The target, a DUF3263 domain-containing protein: MTASPADSSGRPVAPSTGALGERGTHLLDFERAWWKYAGSKDEGIREQFGMSTTRYYQALNALLDDPAAMAYDALLVKRLRRERDRRQRERSARRLQGR

The starting design, a 94-residue minibinder: SEEKEKVLKALDELEKIIAGLEETFEDILELDNEDKKKEAKITLKYVEEFEKEYLKVRKIVKENSDDEEIKKQFKKIAKEYDKLYDELKKILNQ

In silico complex, binder last:
């Protein structure tokens, strides 16, 4: 389907997301605006994906390195990569300061 | 109390949402003018949807108006929300 219109947000949709798949698209759409679907993120994760929070973030973090994710929504993926990197730096800093 | 912990958790989640939208706004500022306005319009729609959750929490905060921790955290969120909304509107009015 080459004539995909913009999604409900008006953003142009990247050409075919076959490599990203329905699961990957769903993960990114949920991250973009999860508050539309649930009163808490943890509840939304359970309802939308049937996953534990741990499993969810494992899947999301792996997806962030997929070029298809960047093609789907570059600004979102750039932000999520920064959040992942920041969390890694904070964990490392706490271990160095943990006495 | 259990009720206070739920309110503080809701406030923490709102703060994380706003922080993410602020990072998106910073990325928007680096786009050329046409793309900047397009992405600002999309982002403003998400801010307006966020507003619905923000107003629900605001009502709960008013019901707990004697709790200083809740009031302080909500005041910070309200300031960040107002600033983000205004900055996005400025881009759209250029």
């Amino acid at each position: 389907m080459t004539a995909s219109p913009a999604d409900s947000s008006g953003r142009p949709v990247a050409p075919s997301t076959g490599a990203l798949g329905e699961r990957g698209t769903h993960l990114l759409d949920f991250e973009r605006a999860w508050w539309k679907y649930a009163g808490s993120k943890d509840e939304g994760i359970r309802e939308q994906f049937g996953m534990s929070t741990t499993r969810y973030y494992q899947a999301l973090n792996a997806l962030l390195d997929d070029p298809a994710a960047m093609a789907y929504d570059a600004l979102l993926v750039k932000r999520l990569r920064r959040e992942r990197d920041r969390r890694q730096r904070e964990r490392s800093a706490r271990r160095l300061q943990g006495r | 109390s259990e009720e206070k912990e739920k309110v503080l958790k809701a406030l923490d989640e709102l703060e994380k949402i706003i922080a993410g939208l602020e990072e998106t706004f910073e990325d928007i500022l680096e786009l050329d003018n046409e793309d900047k306005k397009k992405e600002a319009k999309i982002t403003l729609k998400y801010v307006e949807e966020f507003e619905k959750e923000y107003l629900k929490v605001r009502k709960i905060v008013k019901e707990n108006s004697d709790d200083e921790e809740i009031k302080k955290q909500f005041k910070k969120i309200a300031k960040e929300y107002d600033k983000l909304y205004d900055e996005l509107k400025k881009i759209l009015n250029q």

One part of the target site has the aromatic W34 and W35, the charged K36, K41 and D42, and a loop of A38, G39 and S40. The other is helical and mostly positive, with K78, R79, R82 and R86 alongside the nonpolar L75 and acidic E83.

All structures and outcomes here are computed, with nothing measured in a lab. Each trial mutates the best design so far and is compared with it.

## Trial 1

Do I17→Q and K45→R give the target a stronger partner than the starting design?

Result: No, a weaker one is predicted. Position 17 on binder helix 1 turns polar, while position 45 on helix 2 stays positive. Neither design can be placed reliably on the target, so contacts cannot explain the drop.

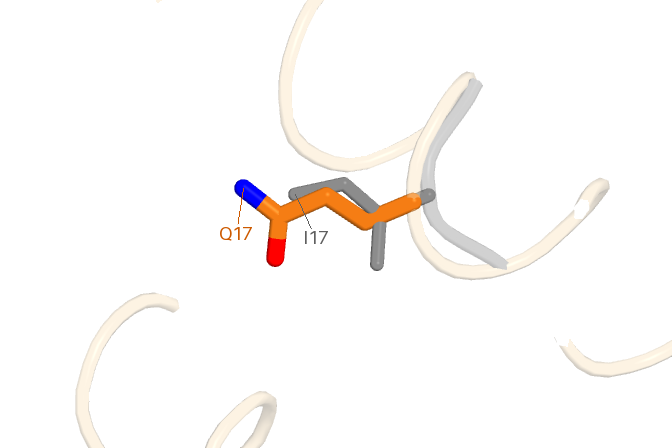
I17→Q, with the old binder laid onto the new pose, shows the old side chain in gray and the new in orange; target residues, blue in close-ups, are too distant to draw. Throughout, dashed lines are the polar contacts of just the one model drawn; the text follows the consensus of the predictions, so the two can differ.

## Trial 2

Is the variant with I17→T and Y46→L an improvement?

Result: No, its predicted binding is on par, and the starting design stays. Threonine is smaller and more polar than isoleucine, and leucine removes an aromatic ring from helix 2. How the binder sits remains uncertain.

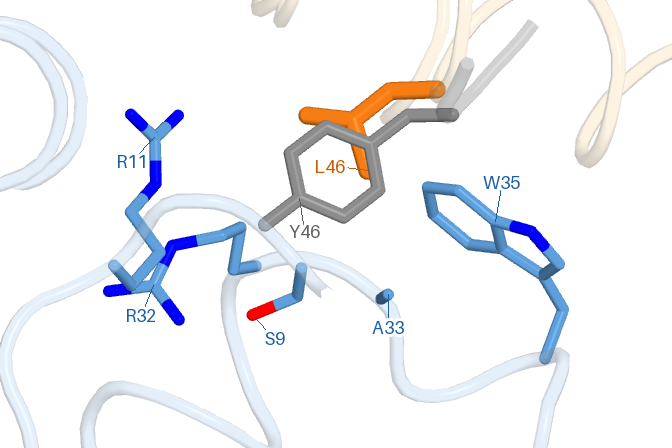
Y46→L, with target residues including R32, A33 and W35.

## Trial 3

Does E13→D with K38→E improve, impair or maintain binding?

Result: It likely impairs binding. An acid on helix 1 shortens and a charge on helix 2 reverses, but there is no dependable pose from which to read a cause.

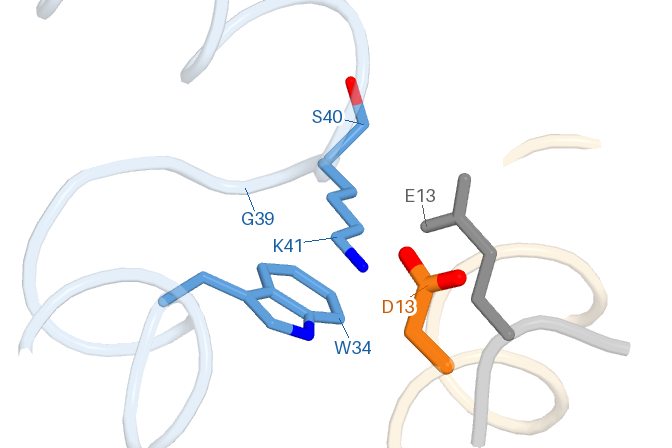
E13→D, with target W34, G39, S40 and K41.

## Trial 4

Is E23→H with D27→M better, worse or a tie?

Result: Worse, by prediction. Helix 1 gives up two acids, which might cost attraction to the target's positive residues, though neither pose is certain enough to show this.

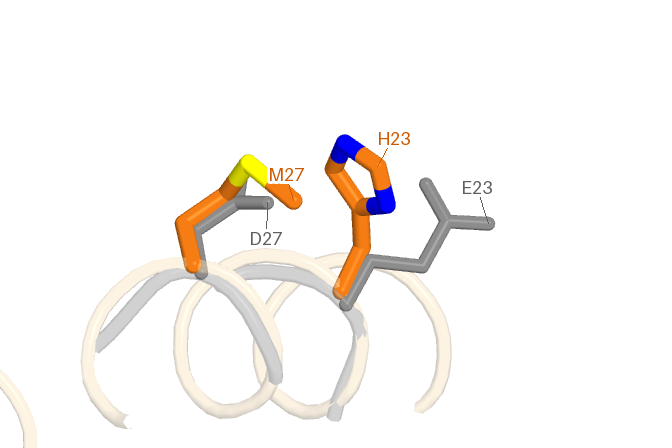
E23→H and D27→M, with the old binder laid onto the new pose and no target residue near enough to draw.

## Trial 5

Do V7→I and L88→F make a stronger partner for the target?

Result: Yes, a far stronger one is predicted, and both mutations are kept. The binder now takes a well-defined pose, yet neither I7 on helix 1 nor F88 on helix 3 holds a contact with the target. The larger nonpolar side chains may adjust packing among the binder's helices, but their effects cannot be separated.

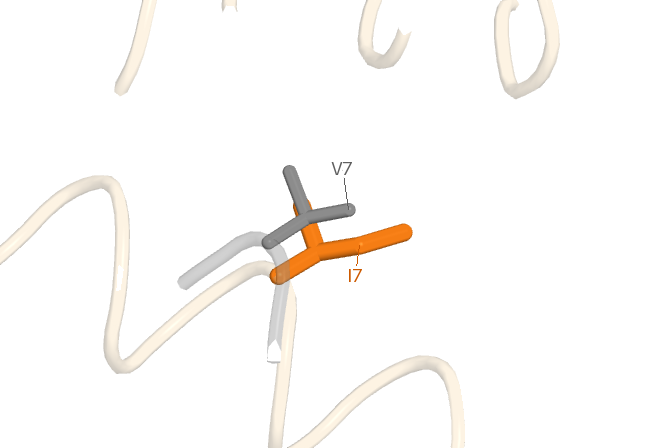
V7→I, with no target residue near enough to draw.

## Trial 6

Do D27→W and Y46→Q improve on the best design so far?

Result: No, they are a large step backward in predicted binding. Beforehand, binder D27 forms a salt bridge with target R82, while Y46 rests against target R32 and A33 and has a backbone hydrogen bond to W35. Afterward the pose is uncertain. Tryptophan cannot replace the charge and glutamine lacks the ring, so either could be responsible.

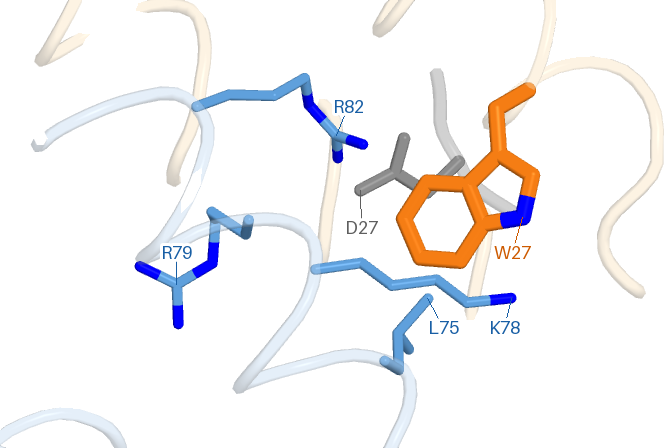
D27→W, with target L75, K78, R79 and R82.

## Trial 7

Is binding improved, impaired or maintained by I17→V and I91→F?

Result: Likely improved, and both carry forward. Valine is a carbon smaller than isoleucine but still offers a nonpolar surface to the same target rings, W34 and W35. Position 91 on helix 3 has no lasting target contact in either form, so the contacts leave the gain unexplained.

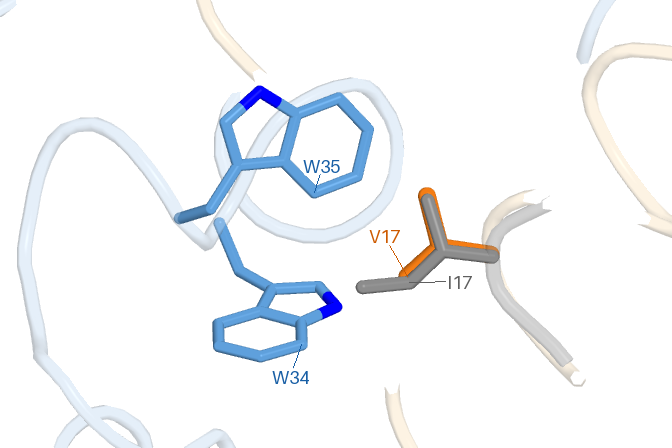
I17→V, with target W34 and W35.

## Trial 8

Which fits G20→Q with D27→E: better, worse or tie?

Result: Far worse in the prediction. Binder G20 starts with a backbone hydrogen bond to target R79, and D27 with its bridge to R82, but the variant has no reliable placement. Glutamine may crowd a close approach, or the longer acid may misplace its charge.

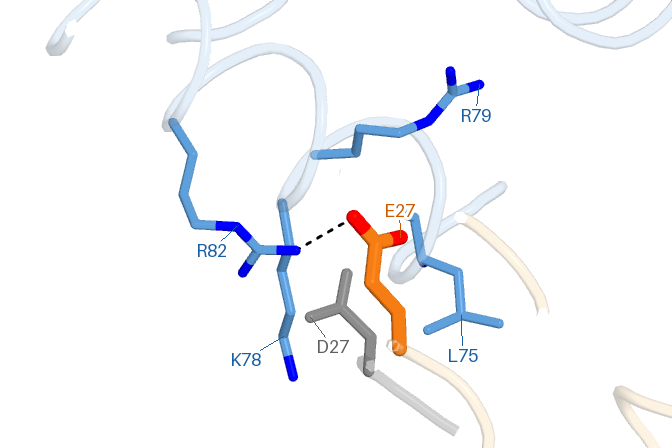
D27→E, with target L75, K78, R79 and R82.

## Trial 9

Does the target gain a stronger partner from A10→K, Y46→E and F88→I?

Result: Yes, a stronger one is expected, and all three are kept. Position 46 trades packing against target R32 and A33 for a salt bridge with K36. On helix 1, the new K10 grazes target A38 and G39, while position 88 still holds no target contact.

Binder E49 and E53 also settle against target W35, and binder E23 loses both its packing on target R79 and its closeness to the like-charged E83. The new bridge plausibly helps, though this trial does not isolate it.

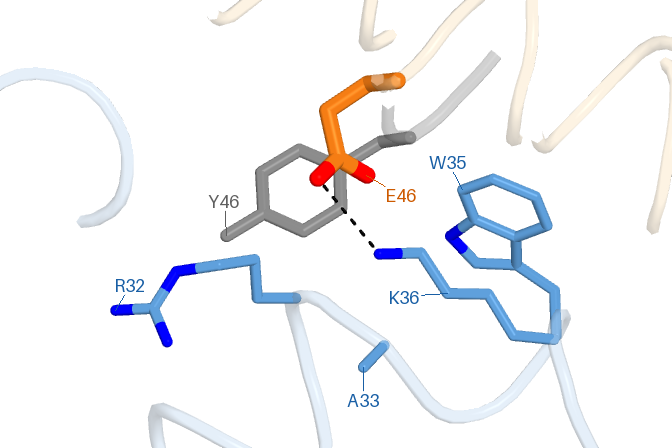
Y46→E, with target R32, A33, W35 and K36.

## Trial 10

Is E46→S with F91→A an improvement?

Result: No, it is modelled as a major setback. Short, neutral serine loses the bridge to target K36 and only brushes W35, and binder E23 returns to target R79 and the repelling E83. The missing bridge is a likely cause, but shrinking position 91, which stays off the target, could also loosen the binder's own packing.

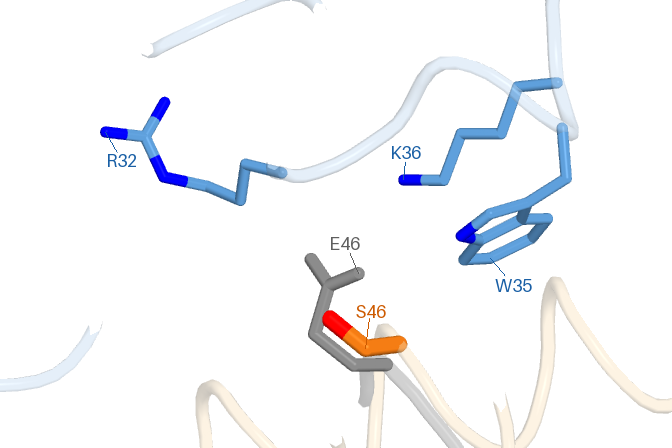
E46→S, with target R32, W35 and K36.

## Trial 11

Do D27→F and I28→Y improve, impair or maintain binding?

Result: They likely impair it severely. Binder D27 pairs with target R82 and I28 lies against L75, but with two aromatic rings in their place the pose becomes unclear. Lost charge and added bulk are both reasonable explanations.

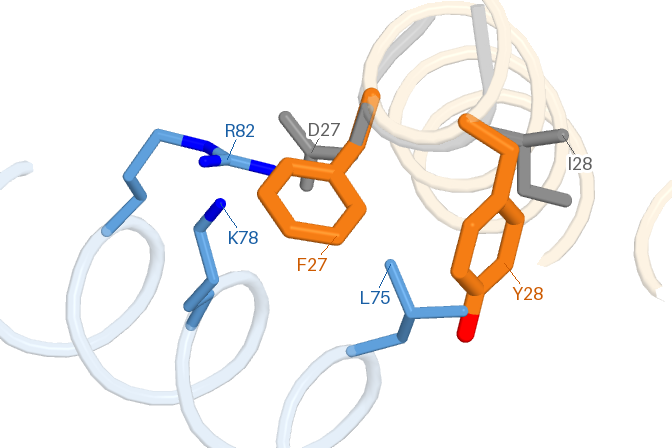
D27→F and I28→Y, laid onto the earlier design's pose, with target L75, K78 and R82.

## Trial 12

Better, worse or tie for V17→M with I28→V?

Result: Much worse, as computed. Binder V17 meets target W35 and I28 meets L75 before the change, and no trustworthy pose remains after it. Both replacements are nonpolar, which suggests that size or shape matters at one or both positions.

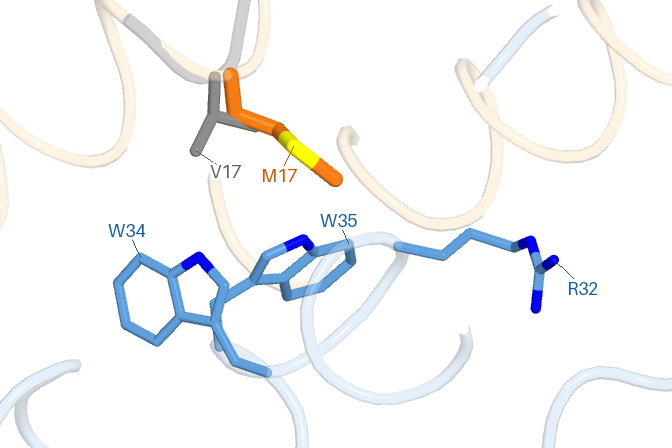
V17→M, with target R32, W34 and W35.

## Trial 13

Would E23→L and E46→H give the target a stronger partner?

Result: No, a far weaker one is predicted. Position 23 exchanges salt bridges with target R82 and R86 for packing against R79, R82 and E83. Position 46 loses its bridge to target K36, and histidine only skims that residue and W35. Binder E49 picks up a bridge to K36, apparently too little to offset the lost acids.

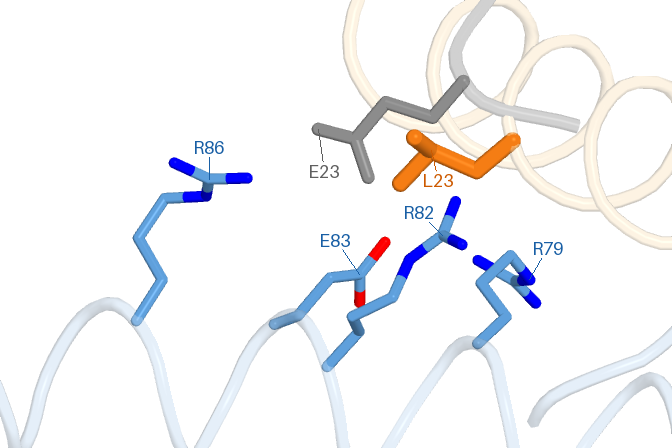
E23→L, with target R79, R82, E83 and R86.

## Trial 14

Are K10→Y and V17→M an advance on the best design so far?

Result: No, predicted binding falls sharply. Tyrosine sits more firmly on target G39 than lysine does, methionine reaches target W34 as well as W35, and binder L14 and E49 gain contacts with W34 and K36, respectively. However, binder E13 loses its packing on target S40 and its hydrogen bond to the K41 backbone, and E23 loses its bridge to target R82. The added bulk may displace these polar contacts.

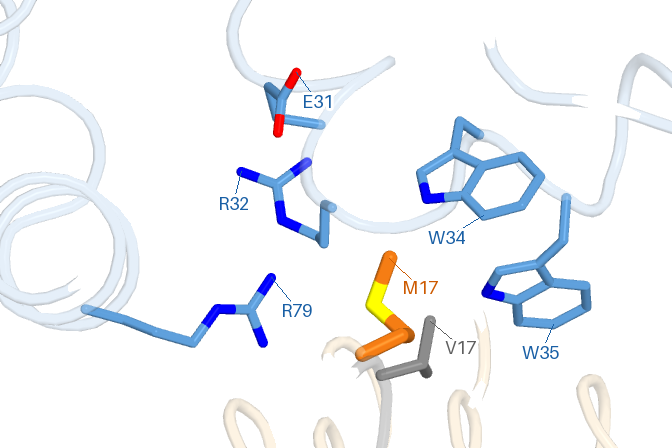
V17→M, with target residues including W34, W35 and R79.

## Trial 15

Do E13→I, G20→N and E23→Q improve binding, impair it or leave it level?

Result: They likely impair it greatly. Beforehand, binder E13 lies against target W34 and S40 and hydrogen-bonds to the K41 backbone, G20 lightly meets target R79, and E23 bridges target R82 and R86. The variant has no clear pose. Isoleucine's side chain cannot hydrogen-bond, asparagine needs more room and glutamine is uncharged, so any of them could contribute.

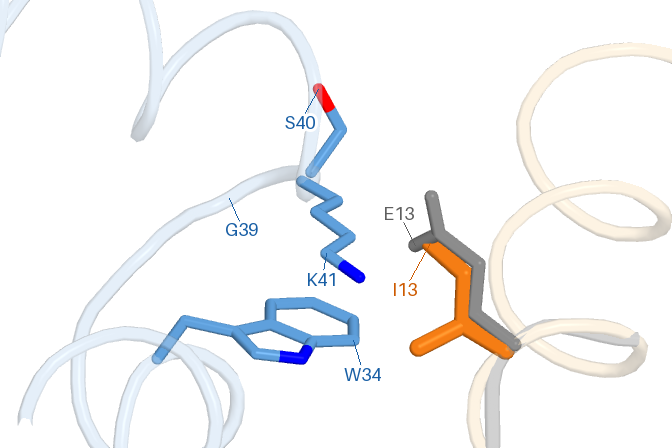
E13→I, laid onto the earlier design's pose, with target W34, G39, S40 and K41.

## Trial 16

Does T43→A with V57→A rate as better, worse or a tie?

Result: Better, by prediction, and both are kept. Neither helix 2 position keeps a contact with the target before or after, and binder E53 loses its packing on target W35. The contacts do not explain the gain, though alanine favors helices more than threonine or valine does and may steady this one.

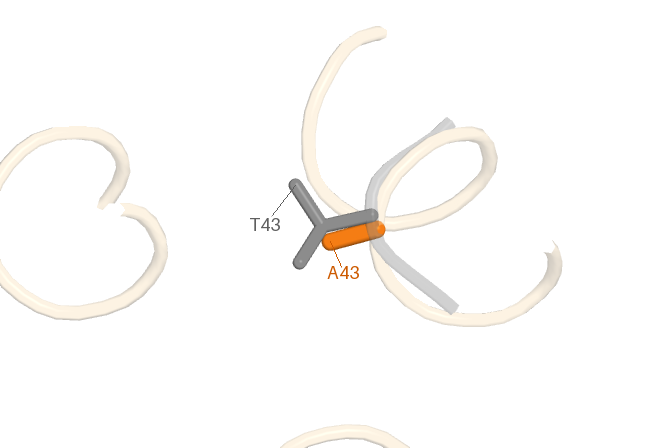
T43→A, with no target residue near enough to draw.

## Trial 17

Is the binder a stronger partner with D27→E and E46→D?

Result: No, it is expected to be much weaker. The longer E27 keeps the bridge to target R82 but loses the one D27 now makes with K78, though it still touches that lysine. The shorter D46 still pairs with target K36. Binder E23 loses its bridge to R82, and T24 its hydrogen bond to target R79, which instead bonds to the backbone at binder G20. With charge unchanged, side-chain reach appears to matter.

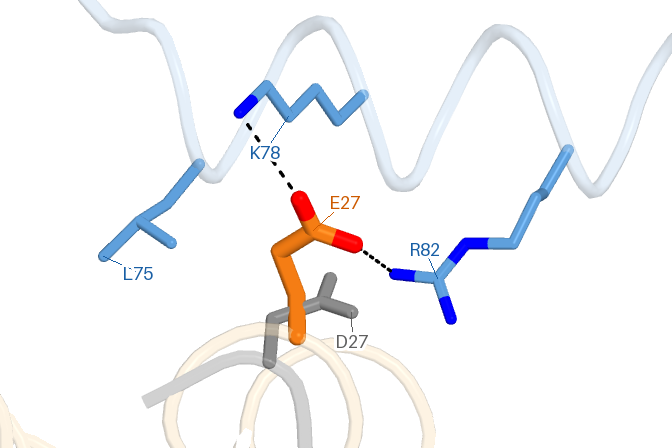
D27→E, with target L75, K78 and R82.

## Trial 18

Is the variant with V17→P and E53→F an improvement?

Result: No, it is a predicted step backward. Proline retains contact with target W35 but loses W34, which binder K16 now touches. Phenylalanine turns a light contact with target W35 and K36 into fuller packing, while binder K10 loses a hydrogen bond to the target G39 backbone. Proline may distort helix 1 enough to outweigh any benefit from the ring.

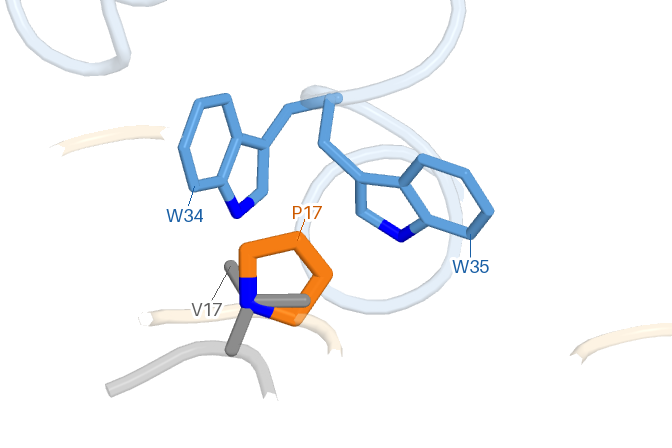
V17→P, with target W34 and W35.

## The best design

The best design comes from trial 16 and is predicted to bind far better than the start. It carries V7→I, A10→K, I17→V, T43→A, Y46→E, V57→A, L88→I and I91→F.

Its sequence: SEEKEKILKKLDELEKVIAGLEETFEDILELDNEDKKKEAKIALKEVEEFEKEYLKARKIVKENSDDEEIKKQFKKIAKEYDKLYDEIKKFLNQ

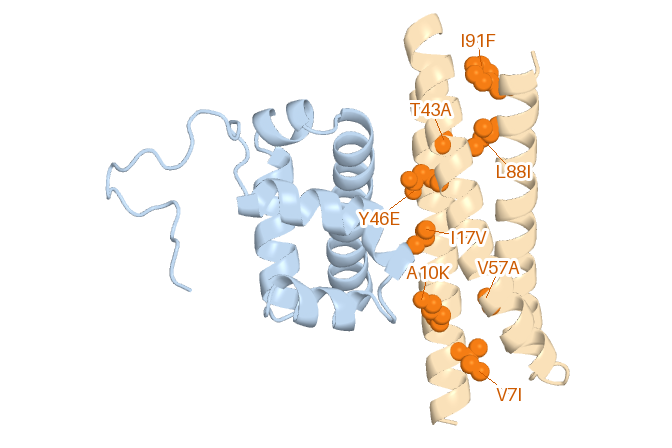
The final complex, with the target in pale blue, the binder in pale orange and side chains that differ from the start as orange spheres.

## What does this target want from a binder?

Along the target's positive helix, the predictions favor acids of a particular length: binder D27 for target K78 and R82, and E23 for target R82 and R86. Binder T24 adds a hydrogen bond to target R79, while binder I28 and E39 cover target L75.

At the target's tryptophans, they favor a compact nonpolar residue such as binder V17, with binder E49 and F50 against W35 and a glutamate at 46 pairing with target K36. Around the loop, binder K10 and E13 hydrogen-bond to the backbones of target G39 and K41, and binder K9 pairs with target D42.

The predictions argue against removing or resizing the interface acids, enlarging G20, replacing I28, or putting methionine or proline at 17, although each caution comes from mutations made in combination. They also reward some changes with no direct target contact, plausibly through the packing and stability of the binder's own helices.